The starting design is a 69-residue minibinder that rests two helices against a lysozyme from Neoptera, the target. All structures and binding outcomes described here come from computation, and none has been measured.

Target sequence: MQVPYLMLCLFIAVDGVYISNLNDACFRCLCHVAGCDMSHGCTNGYCGPYYISRVYWVDAGKPTLPEDDPDRKEAFEDCARDYYCSKKIVESYMTRFGRDCNNDGVTNCYDYMMINYHGGRSCSGPLFLTTHGMRWLAKFQECRF

Starting binder sequence: QQEEEFRELMKLYLEMKEALKAMMAAYNNHGHLHMAAADDDEDAEELMRLMEESLERMKERLMEMMMQQ

Predicted structure:
């Protein structure tokens, strides 16, 4: 039945719209909010410019550097510390968990920042209830789109 | 697209403004009741300061977006 195929393609196109707002300006913003540490380090289990945890990486489907093995001991750390590999982790995470966190009909960089703050399974709730959340929001406000 | 960004930012601005107003009122009313809240008071004062700074930046951005028409 061609109607099911057409509906599936439309669903994919709608999901692609969520990803299309994850552009270079948004990646610069997410990096900025995370600290954008290009020193190739890990601190307290969080690695690289996007401050990625192992749980985030697993939820993203374990992306790796080219020709690497996701079961290799340092596969996570090496990918998360590499700028372009960590961008792929974030992109994969948002492909899986991207949604409209404030129910305004648009998925944009604010939503991706909220997903990163709260985790992909829940992205609602104001940031301004804690100093940690306010520091994230303040950094986000410095972003230019 | 920009109309949706304006609505998003306006909603956040108003929510934070109301929350700050309520926090300031609560903080002023409870200042005499706490015996060992120095860390809590410092955290609350810092949060309110961050919120005020953020609200000012949001207000400026909202005005910019309105003037782009």
């Amino acid at each position: 039945m061609q109607v099911p195929y057409l509906m599936l393609c439309l669903f994919i196109a709608v999901d692609g719209v969520y990803i299309s707002n994850l552009n270079d300006a948004c990646f610069r913003c997410l990096c900025h909010v995370a600290g954008c540490d290009m020193s190739h380090g890990c601190t307290n289990g969080y690695c690289g410019p996007y401050y990625i945890s192992r749980v985030y990486w697993v939820d993203a489907g374990k992306p790796t550097l080219p020709e690497d093995d996701p079961d290799r001991k340092e596969a996570f750390e090496d990918c998360a510390r590499d700028y372009y590999c960590s961008k792929k982790i974030v992109e994969s995470y948002m492909t899986r968990f991207g949604r409209d966190c404030n129910n305004d009909g648009v998925t944009n960089c604010y939503d991706y920042m909220m997903i990163n703050y709260h985790g992909g399974r829940s992205c609602s709730g104001p940031l301004f209830l804690t100093t940690h959340g306010m520091r994230w929001l303040a950094k986000f406000q410095e972003c230019r789109f | 697209q920009q109309e949706e960004e304006f609505r998003e930012l306006m909603k956040l601005y108003l929510e934070m403004k109301e929350a700050l107003k309520a926090m300031m009122a609560a903080y002023n009313n409870h200042g005499h009741l706490h015996m060992a809240a120095a860390d809590d008071d410092e955290d609350a004062e810092e949060l309110m300061r961050l919120m005020e700074e953020s609200l000012e930046r949001m207000k400026e951005r909202l005005m910019e977006m309105m003037m782009q028409q």

From the binder's first helix, L12, E15, M16 and A19 gather around target F128, while E8 reaches a polar loop containing target N102, D104 and N108. From the second helix, L47, L50 and M51 cover target M134, E46 forms a salt bridge with target R135, and S54 hydrogen-bonds to target Q141.

## Design 1: E8N

Binder E8 hydrogen-bonds to target N102 and N108, close to the like charges of D104 and D111. With E8N introduced, predicted affinity holds roughly steady, and the starting design remains the running best. The asparagine bonds to D104 instead, so relief from repulsion may be offset by the loss of the original bonds.

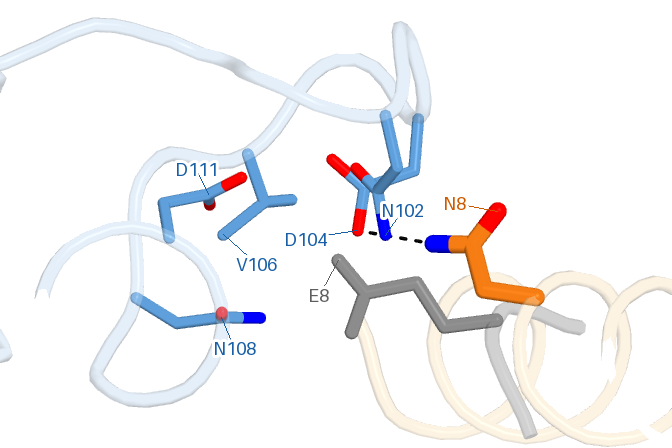
E8N near target N102, D104, N108 and D111, with the old side chain gray, the new one orange and target residues blue. Throughout, dashed lines are the polar contacts of just the one model drawn; a bond that most other predictions lack is treated as absent in the text.

## Design 2: E4D + A19N + L47F + L50V

Binder E4 grazes target D104 to V106, A19 lies against F128, and L47 and L50 both contact T131 and M134. For this variant, the modelled association is disfavored relative to the running best. No reliable pose emerges. Reshaping the hydrophobic face may spoil its fit, though no single swap can be blamed.

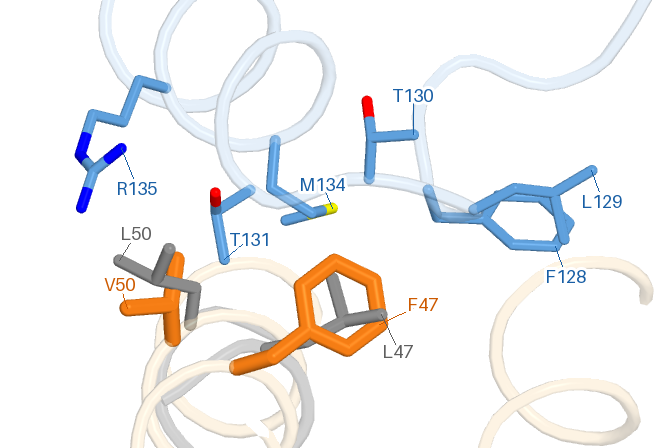
L47F + L50V, overlaid on the earlier pose, near target F128 to T131, M134 and R135.

## Design 3: K11I

Binder K11, in the first helix, has no stable target contact at this stage. The binder bearing K11I is predicted to stick less well than the running best. Its placement becomes uncertain, a result the contacts do not explain.

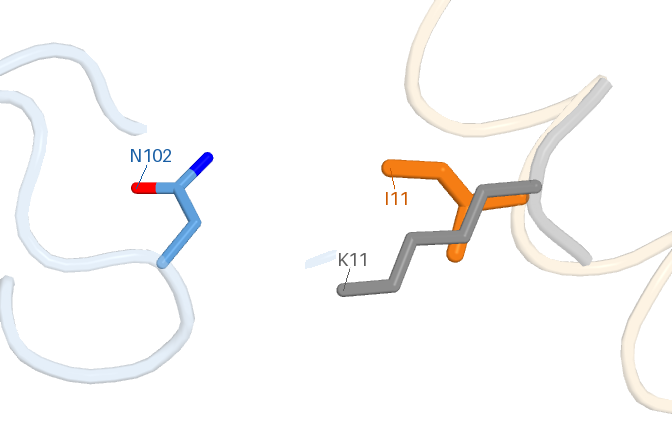
K11I near target N102.

## Design 4: E4R + E46V

Binder E4 skims the target loop around D104, while E46 touches T131 and pairs with R135. The computed reading is a probable loss in affinity, with no dependable pose. Valine cannot form the salt bridge and suits helices less well, but the arginine could also contribute.

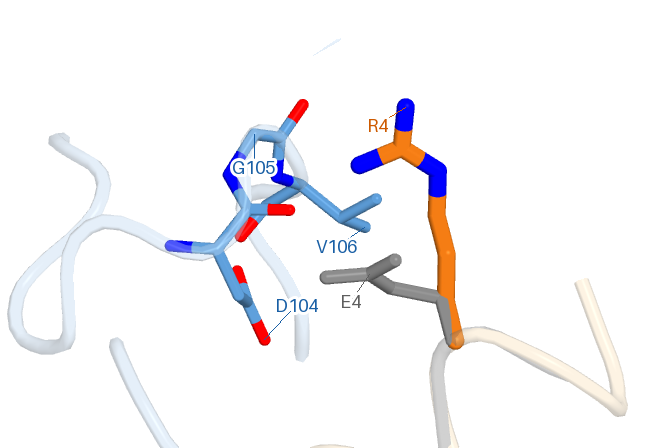
E4R, overlaid on the earlier pose, near target D104, G105 and V106.

## Design 5: E8Q

This swap returns to binder E8, which bonds to target N102 and N108 beside the acidic D104 and D111. Per the model, E8Q probably boosts affinity, and it becomes the running best. Q8 hydrogen-bonds to D104, N108 and D111 and rests against Y110; elsewhere, binder R57 gains a bond to target Q141. An amide can donate hydrogen bonds to the carboxylates that glutamate repels. Since asparagine brought no gain, glutamine's longer reach probably matters too.

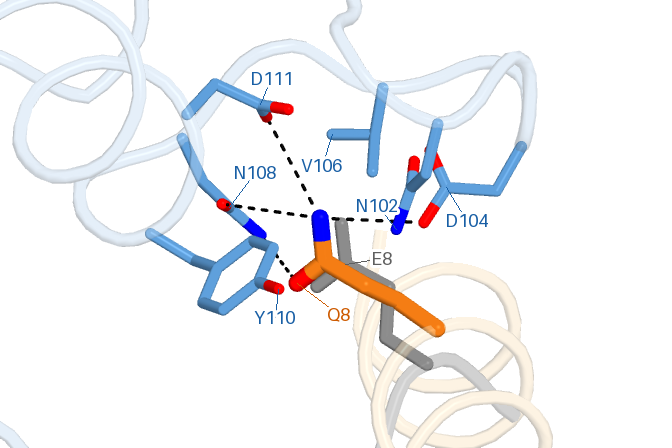
E8Q among target N102, D104, N108, Y110 and D111.

## Design 6: K11R + E15R + A37I + E42W

In the running best, binder K11 bonds to the backbone of target N102 and E15 leans on F128, while A37 and E42 have no lasting contacts. This variant is predicted to engage the target far less tightly. It cannot be placed with confidence. The arginines alter established contacts and are plausible suspects, but neither is tested alone.

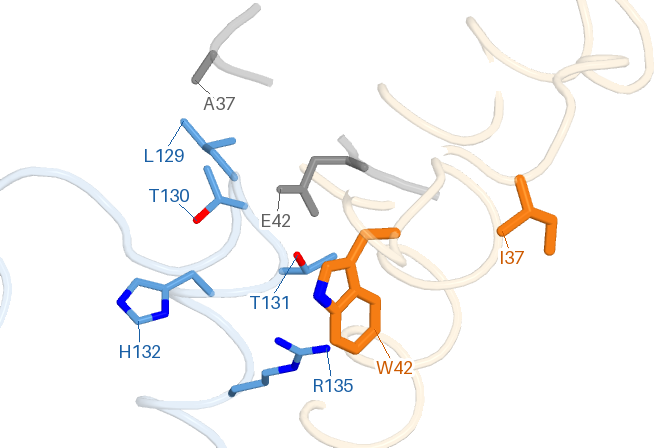
E42W + A37I near target L129 to H132 and R135.

## Design 7: M24Q

Binder M24 sits in the first helix without a regular target partner. With M24Q introduced, computed affinity falls. Glutamine finds no partner either, so any cause is likely indirect, perhaps in the binder's own packing.

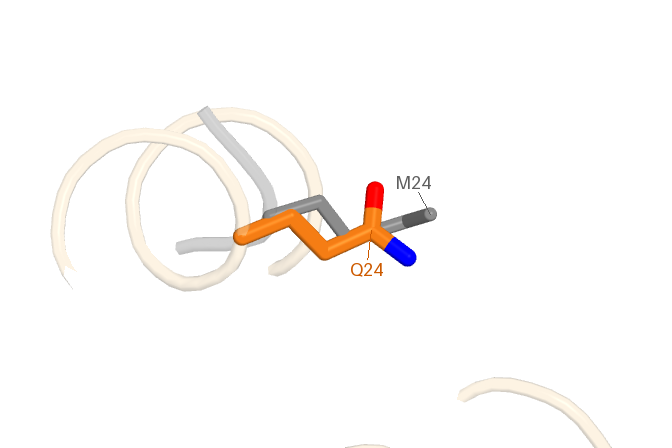
M24Q, with no target residue close enough to draw.

## Design 8: Q1S + R7F + E42A + E46D

Binder Q1 bonds to target N21, R7 brushes D104, E42 is free, and E46 meets T131 and R135. The predicted association is less favorable than that of the running best. S1, F7 and A42 make no stable contacts, D46 only grazes T131, and binder E15 leaves F128. Aspartate may be too short to reach R135, although the other losses could matter as well.

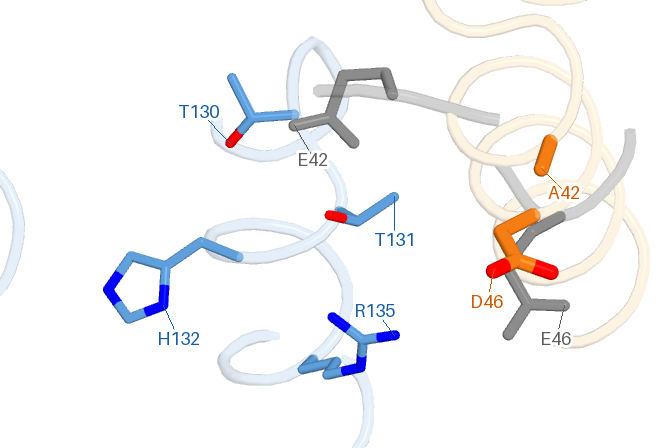
E46D + E42A near target T130, T131, H132 and R135.

## Design 9: E4L + R7Q + E42S + M58F

Binder E4 now rests on target V106, R7 brushes D104, E42 is free, and M58 lightly touches L137 and Q141. The variant is expected to stick less well than the running best. L4 keeps V106, and F58 settles against L137 and Q141. However, binder R57 loses its bond to Q141 and R61 approaches the like charge of target R144, which may outweigh the added packing.

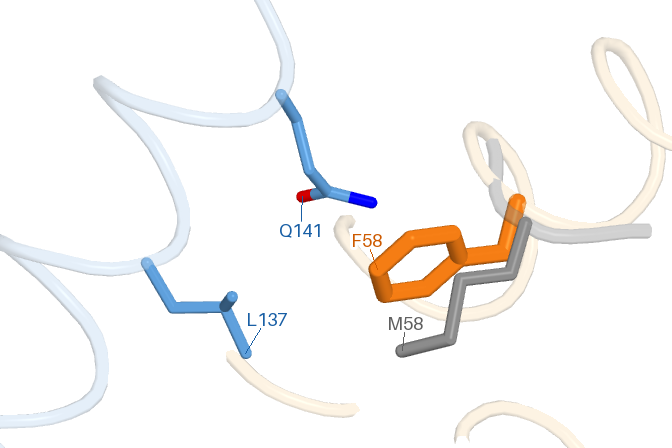
M58F beside target L137 and Q141.

## Design 10: E4Q + L33V + A37E + S54L

Binder E4 contacts target V106, loop residues L33 and A37 have no steady partners, and S54 hydrogen-bonds to Q141. The prediction is a large gain in affinity, and all four swaps enter the running best.

L54 fits against target M134, L137, A138 and Q141, Q4 retains V106, and the loop swaps add no contacts. Binder M58 now rests on Q141 and R61 on R144, despite their like charges in the latter pair, while the L12 contact with Y110 and the R57 bond to Q141 disappear. Burying more of the target helix under leucine is a plausible explanation, but S54L is never isolated. As with design 9, R57 loses its bond and R61 nears R144, so those shifts need not prevent a gain.

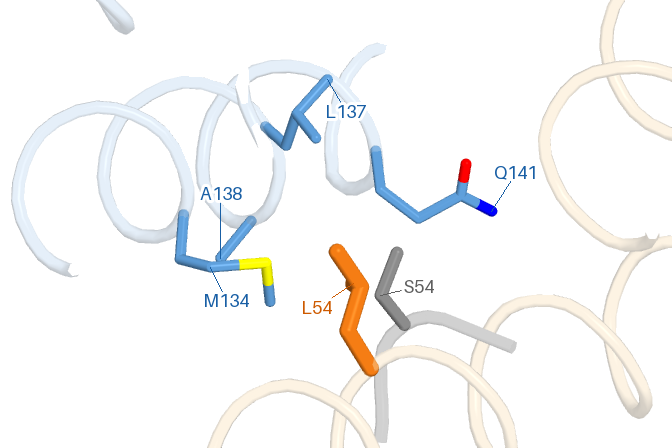
S54L beside target M134, L137, A138 and Q141.

## Design 11: Q1N + D43E

Neither binder Q1, at the terminus, nor D43, early in the second helix, holds a target contact in the running best. Per the model, Q1N + D43E probably raises affinity, and both swaps are carried forward. E43 touches and hydrogen-bonds to target T131, binder M23 gains contact with L129, and N1 stays free. Glutamate's extra methylene may supply the necessary reach, though the two swaps are not separated.

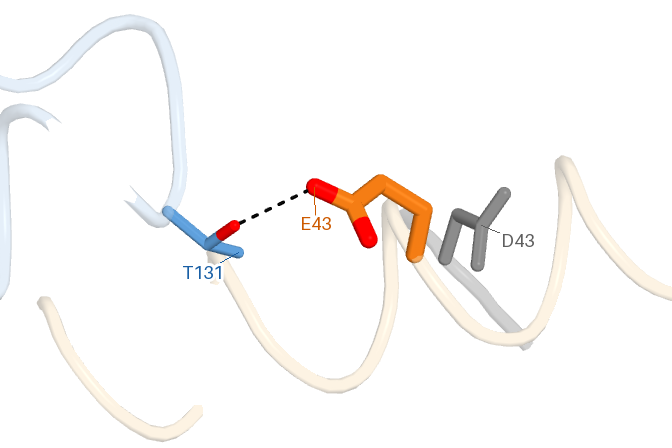
D43E beside target T131.

## Design 12: M23P + L50F

Binder M23 lies against target L129, and L50 against T131 and M134. This variant is modelled as engaging the target much less tightly than the running best, and no convincing pose results. Proline could disrupt the first helix, and phenylalanine could crowd the center of the interface.

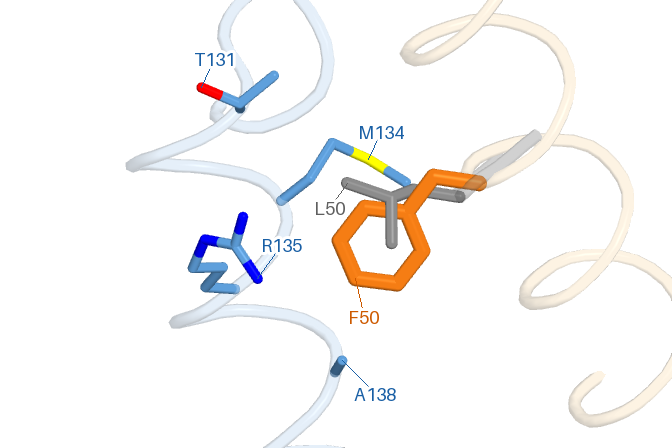
L50F near target T131, M134, R135 and A138.

## Design 13: K11Q + M51I

Binder K11 bonds to the target backbone at N102, and M51 spans F128 and M134. With K11Q + M51I introduced, predicted affinity drops. Q11 loses the bond and I51 retains only M134, suggesting that both are too short. Binder M16 gains L137, but the Q8 bond to N108 and the contacts of M23 and M58 are lost.

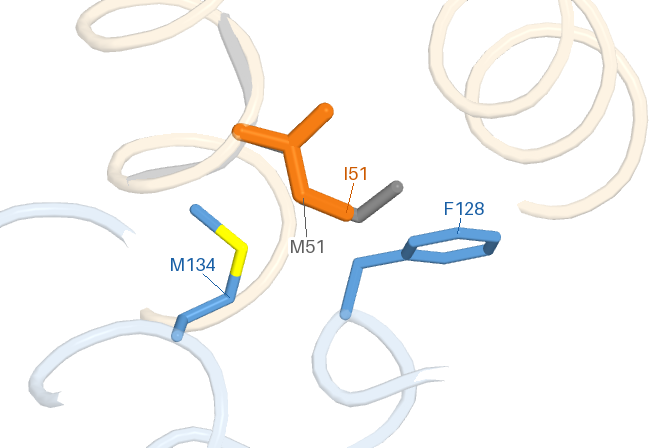
M51I near target F128 and M134.

## Design 14: E45M

Binder E45 lies in the second helix with no persistent target contact. For the binder carrying E45M, the computed association is about on par with the running best, which stays unchanged. Methionine also makes no contact, consistent with a position outside the interface.

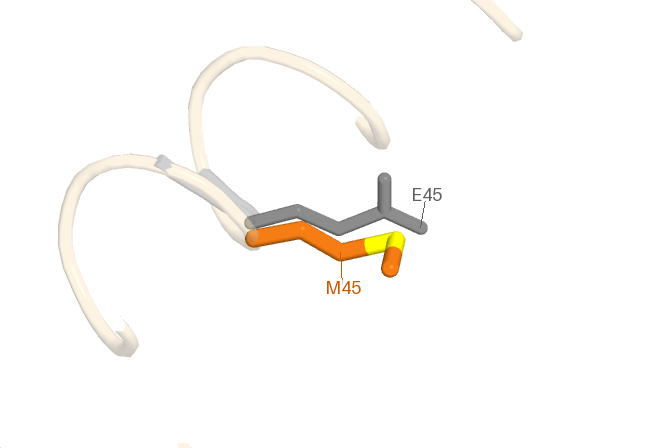
E45M, with no target residue near enough to draw.

## Design 15: Q8Y + L12F + E15V + E46D

Binder Q8 bonds to target D104 and N108 and touches Y110, L12 meets F128 and L137, E15 meets F128, and E46 now contacts only T131. The variant is predicted to stick far less well than the running best. Its pose is unresolved. Aromatic rings may crowd the first helix's contacts and displace Q8's bonds, but the individual effects are unknown.

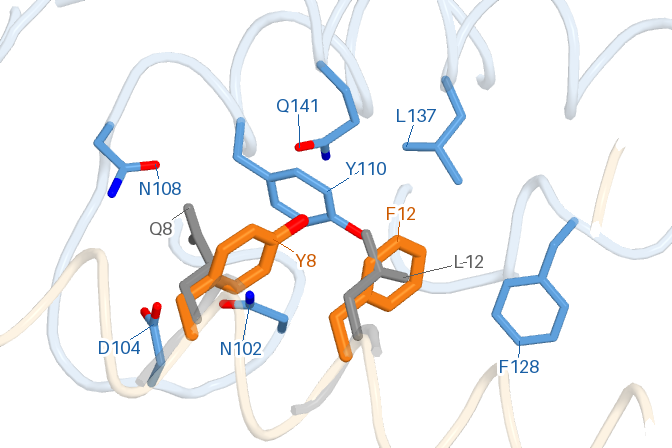
Q8Y + L12F, overlaid on the earlier pose, near target D104, N108, Y110, F128 and L137.

## Design 16: E15R + L50K + M51F + M58L

Binder E15 and M51 touch target F128, L50 and M51 cover M134, and M58 rests on Q141. The model points to a large loss in affinity and gives no trustworthy pose. Burying lysine against M134 would be costly, although the other swaps may share responsibility.

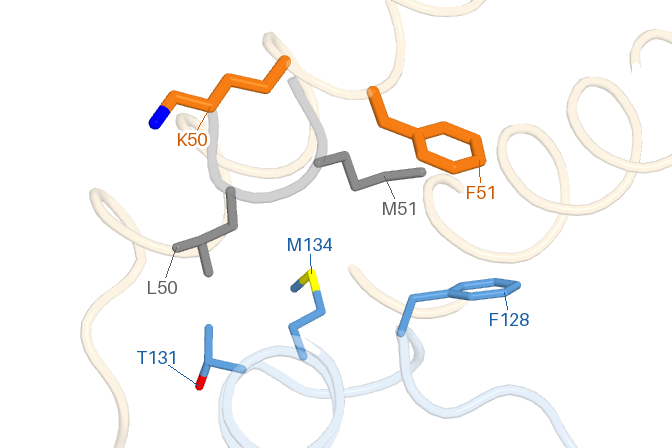
M51F + L50K near target F128, T131 and M134.

## Design 17: L47T + L50T

Binder L47 spans target L129 to T131 and M134, with L50 alongside on T131 and M134. Per the model, L47T + L50T probably lowers affinity sharply, leaving the binder without a well-defined placement. Threonine is smaller, more polar and less helix-friendly than leucine, so the pair likely leaves this patch poorly covered.

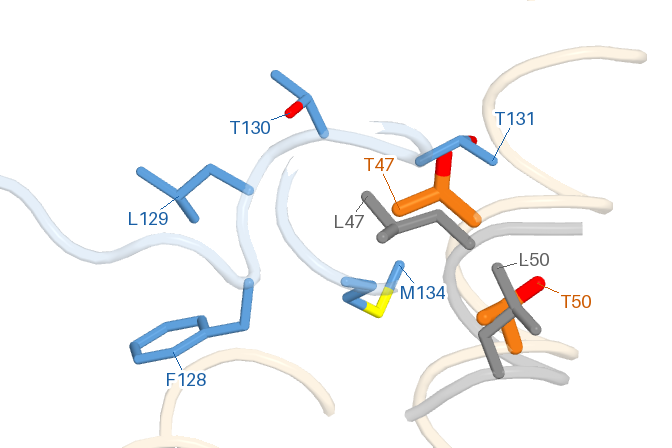
L47T + L50T, overlaid on the earlier pose, near target F128 to T131 and M134.

## What the target favors

The best design overall is design 11, which carries Q1N + E4Q + E8Q + L33V + A37E + D43E + S54L. Its interface is modelled with confidence, and it is predicted to bind far better than the start.

Final binder sequence: NQEQEFRQLMKLYLEMKEALKAMMAAYNNHGHVHMAEADDDEEAEELMRLMEELLERMKERLMEMMMQQ

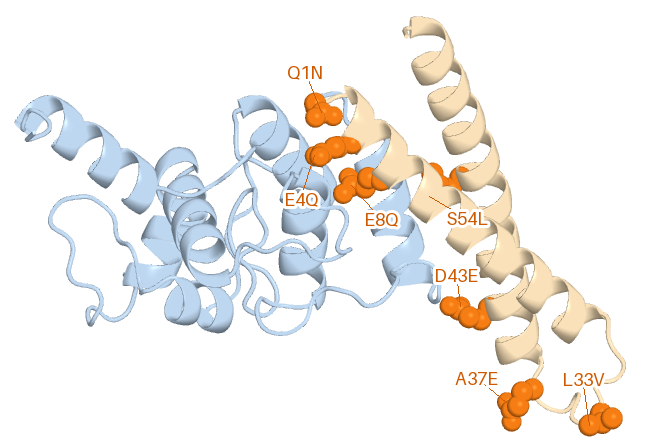
The final complex, with the target pale blue, the binder pale orange and side chains that differ from the start as orange spheres.

The predictions favor aliphatic side chains and methionines over the patch formed by target F128, L129, M134 and L137. Binder L12, M16, A19, M23, L47, L50 and M51 supply this cover, E15 flanks F128, and L54 extends the surface toward A138 and Q141.

At the edges, they favor polar side chains with sufficient reach: a neutral glutamine at binder position 8 for the acidic loop, lysine at 11 for the N102 backbone, and glutamates at 43 and 46 for T131. In the final model, binder R57 also forms a salt bridge with target E142.

They argue against an acid at position 8, shortened polar contacts, proline within the first helix, and aromatic, charged or smaller replacements for the central leucines and M51. Most of these cautions rest on combined swaps, so they apply more firmly to regions than to single residues.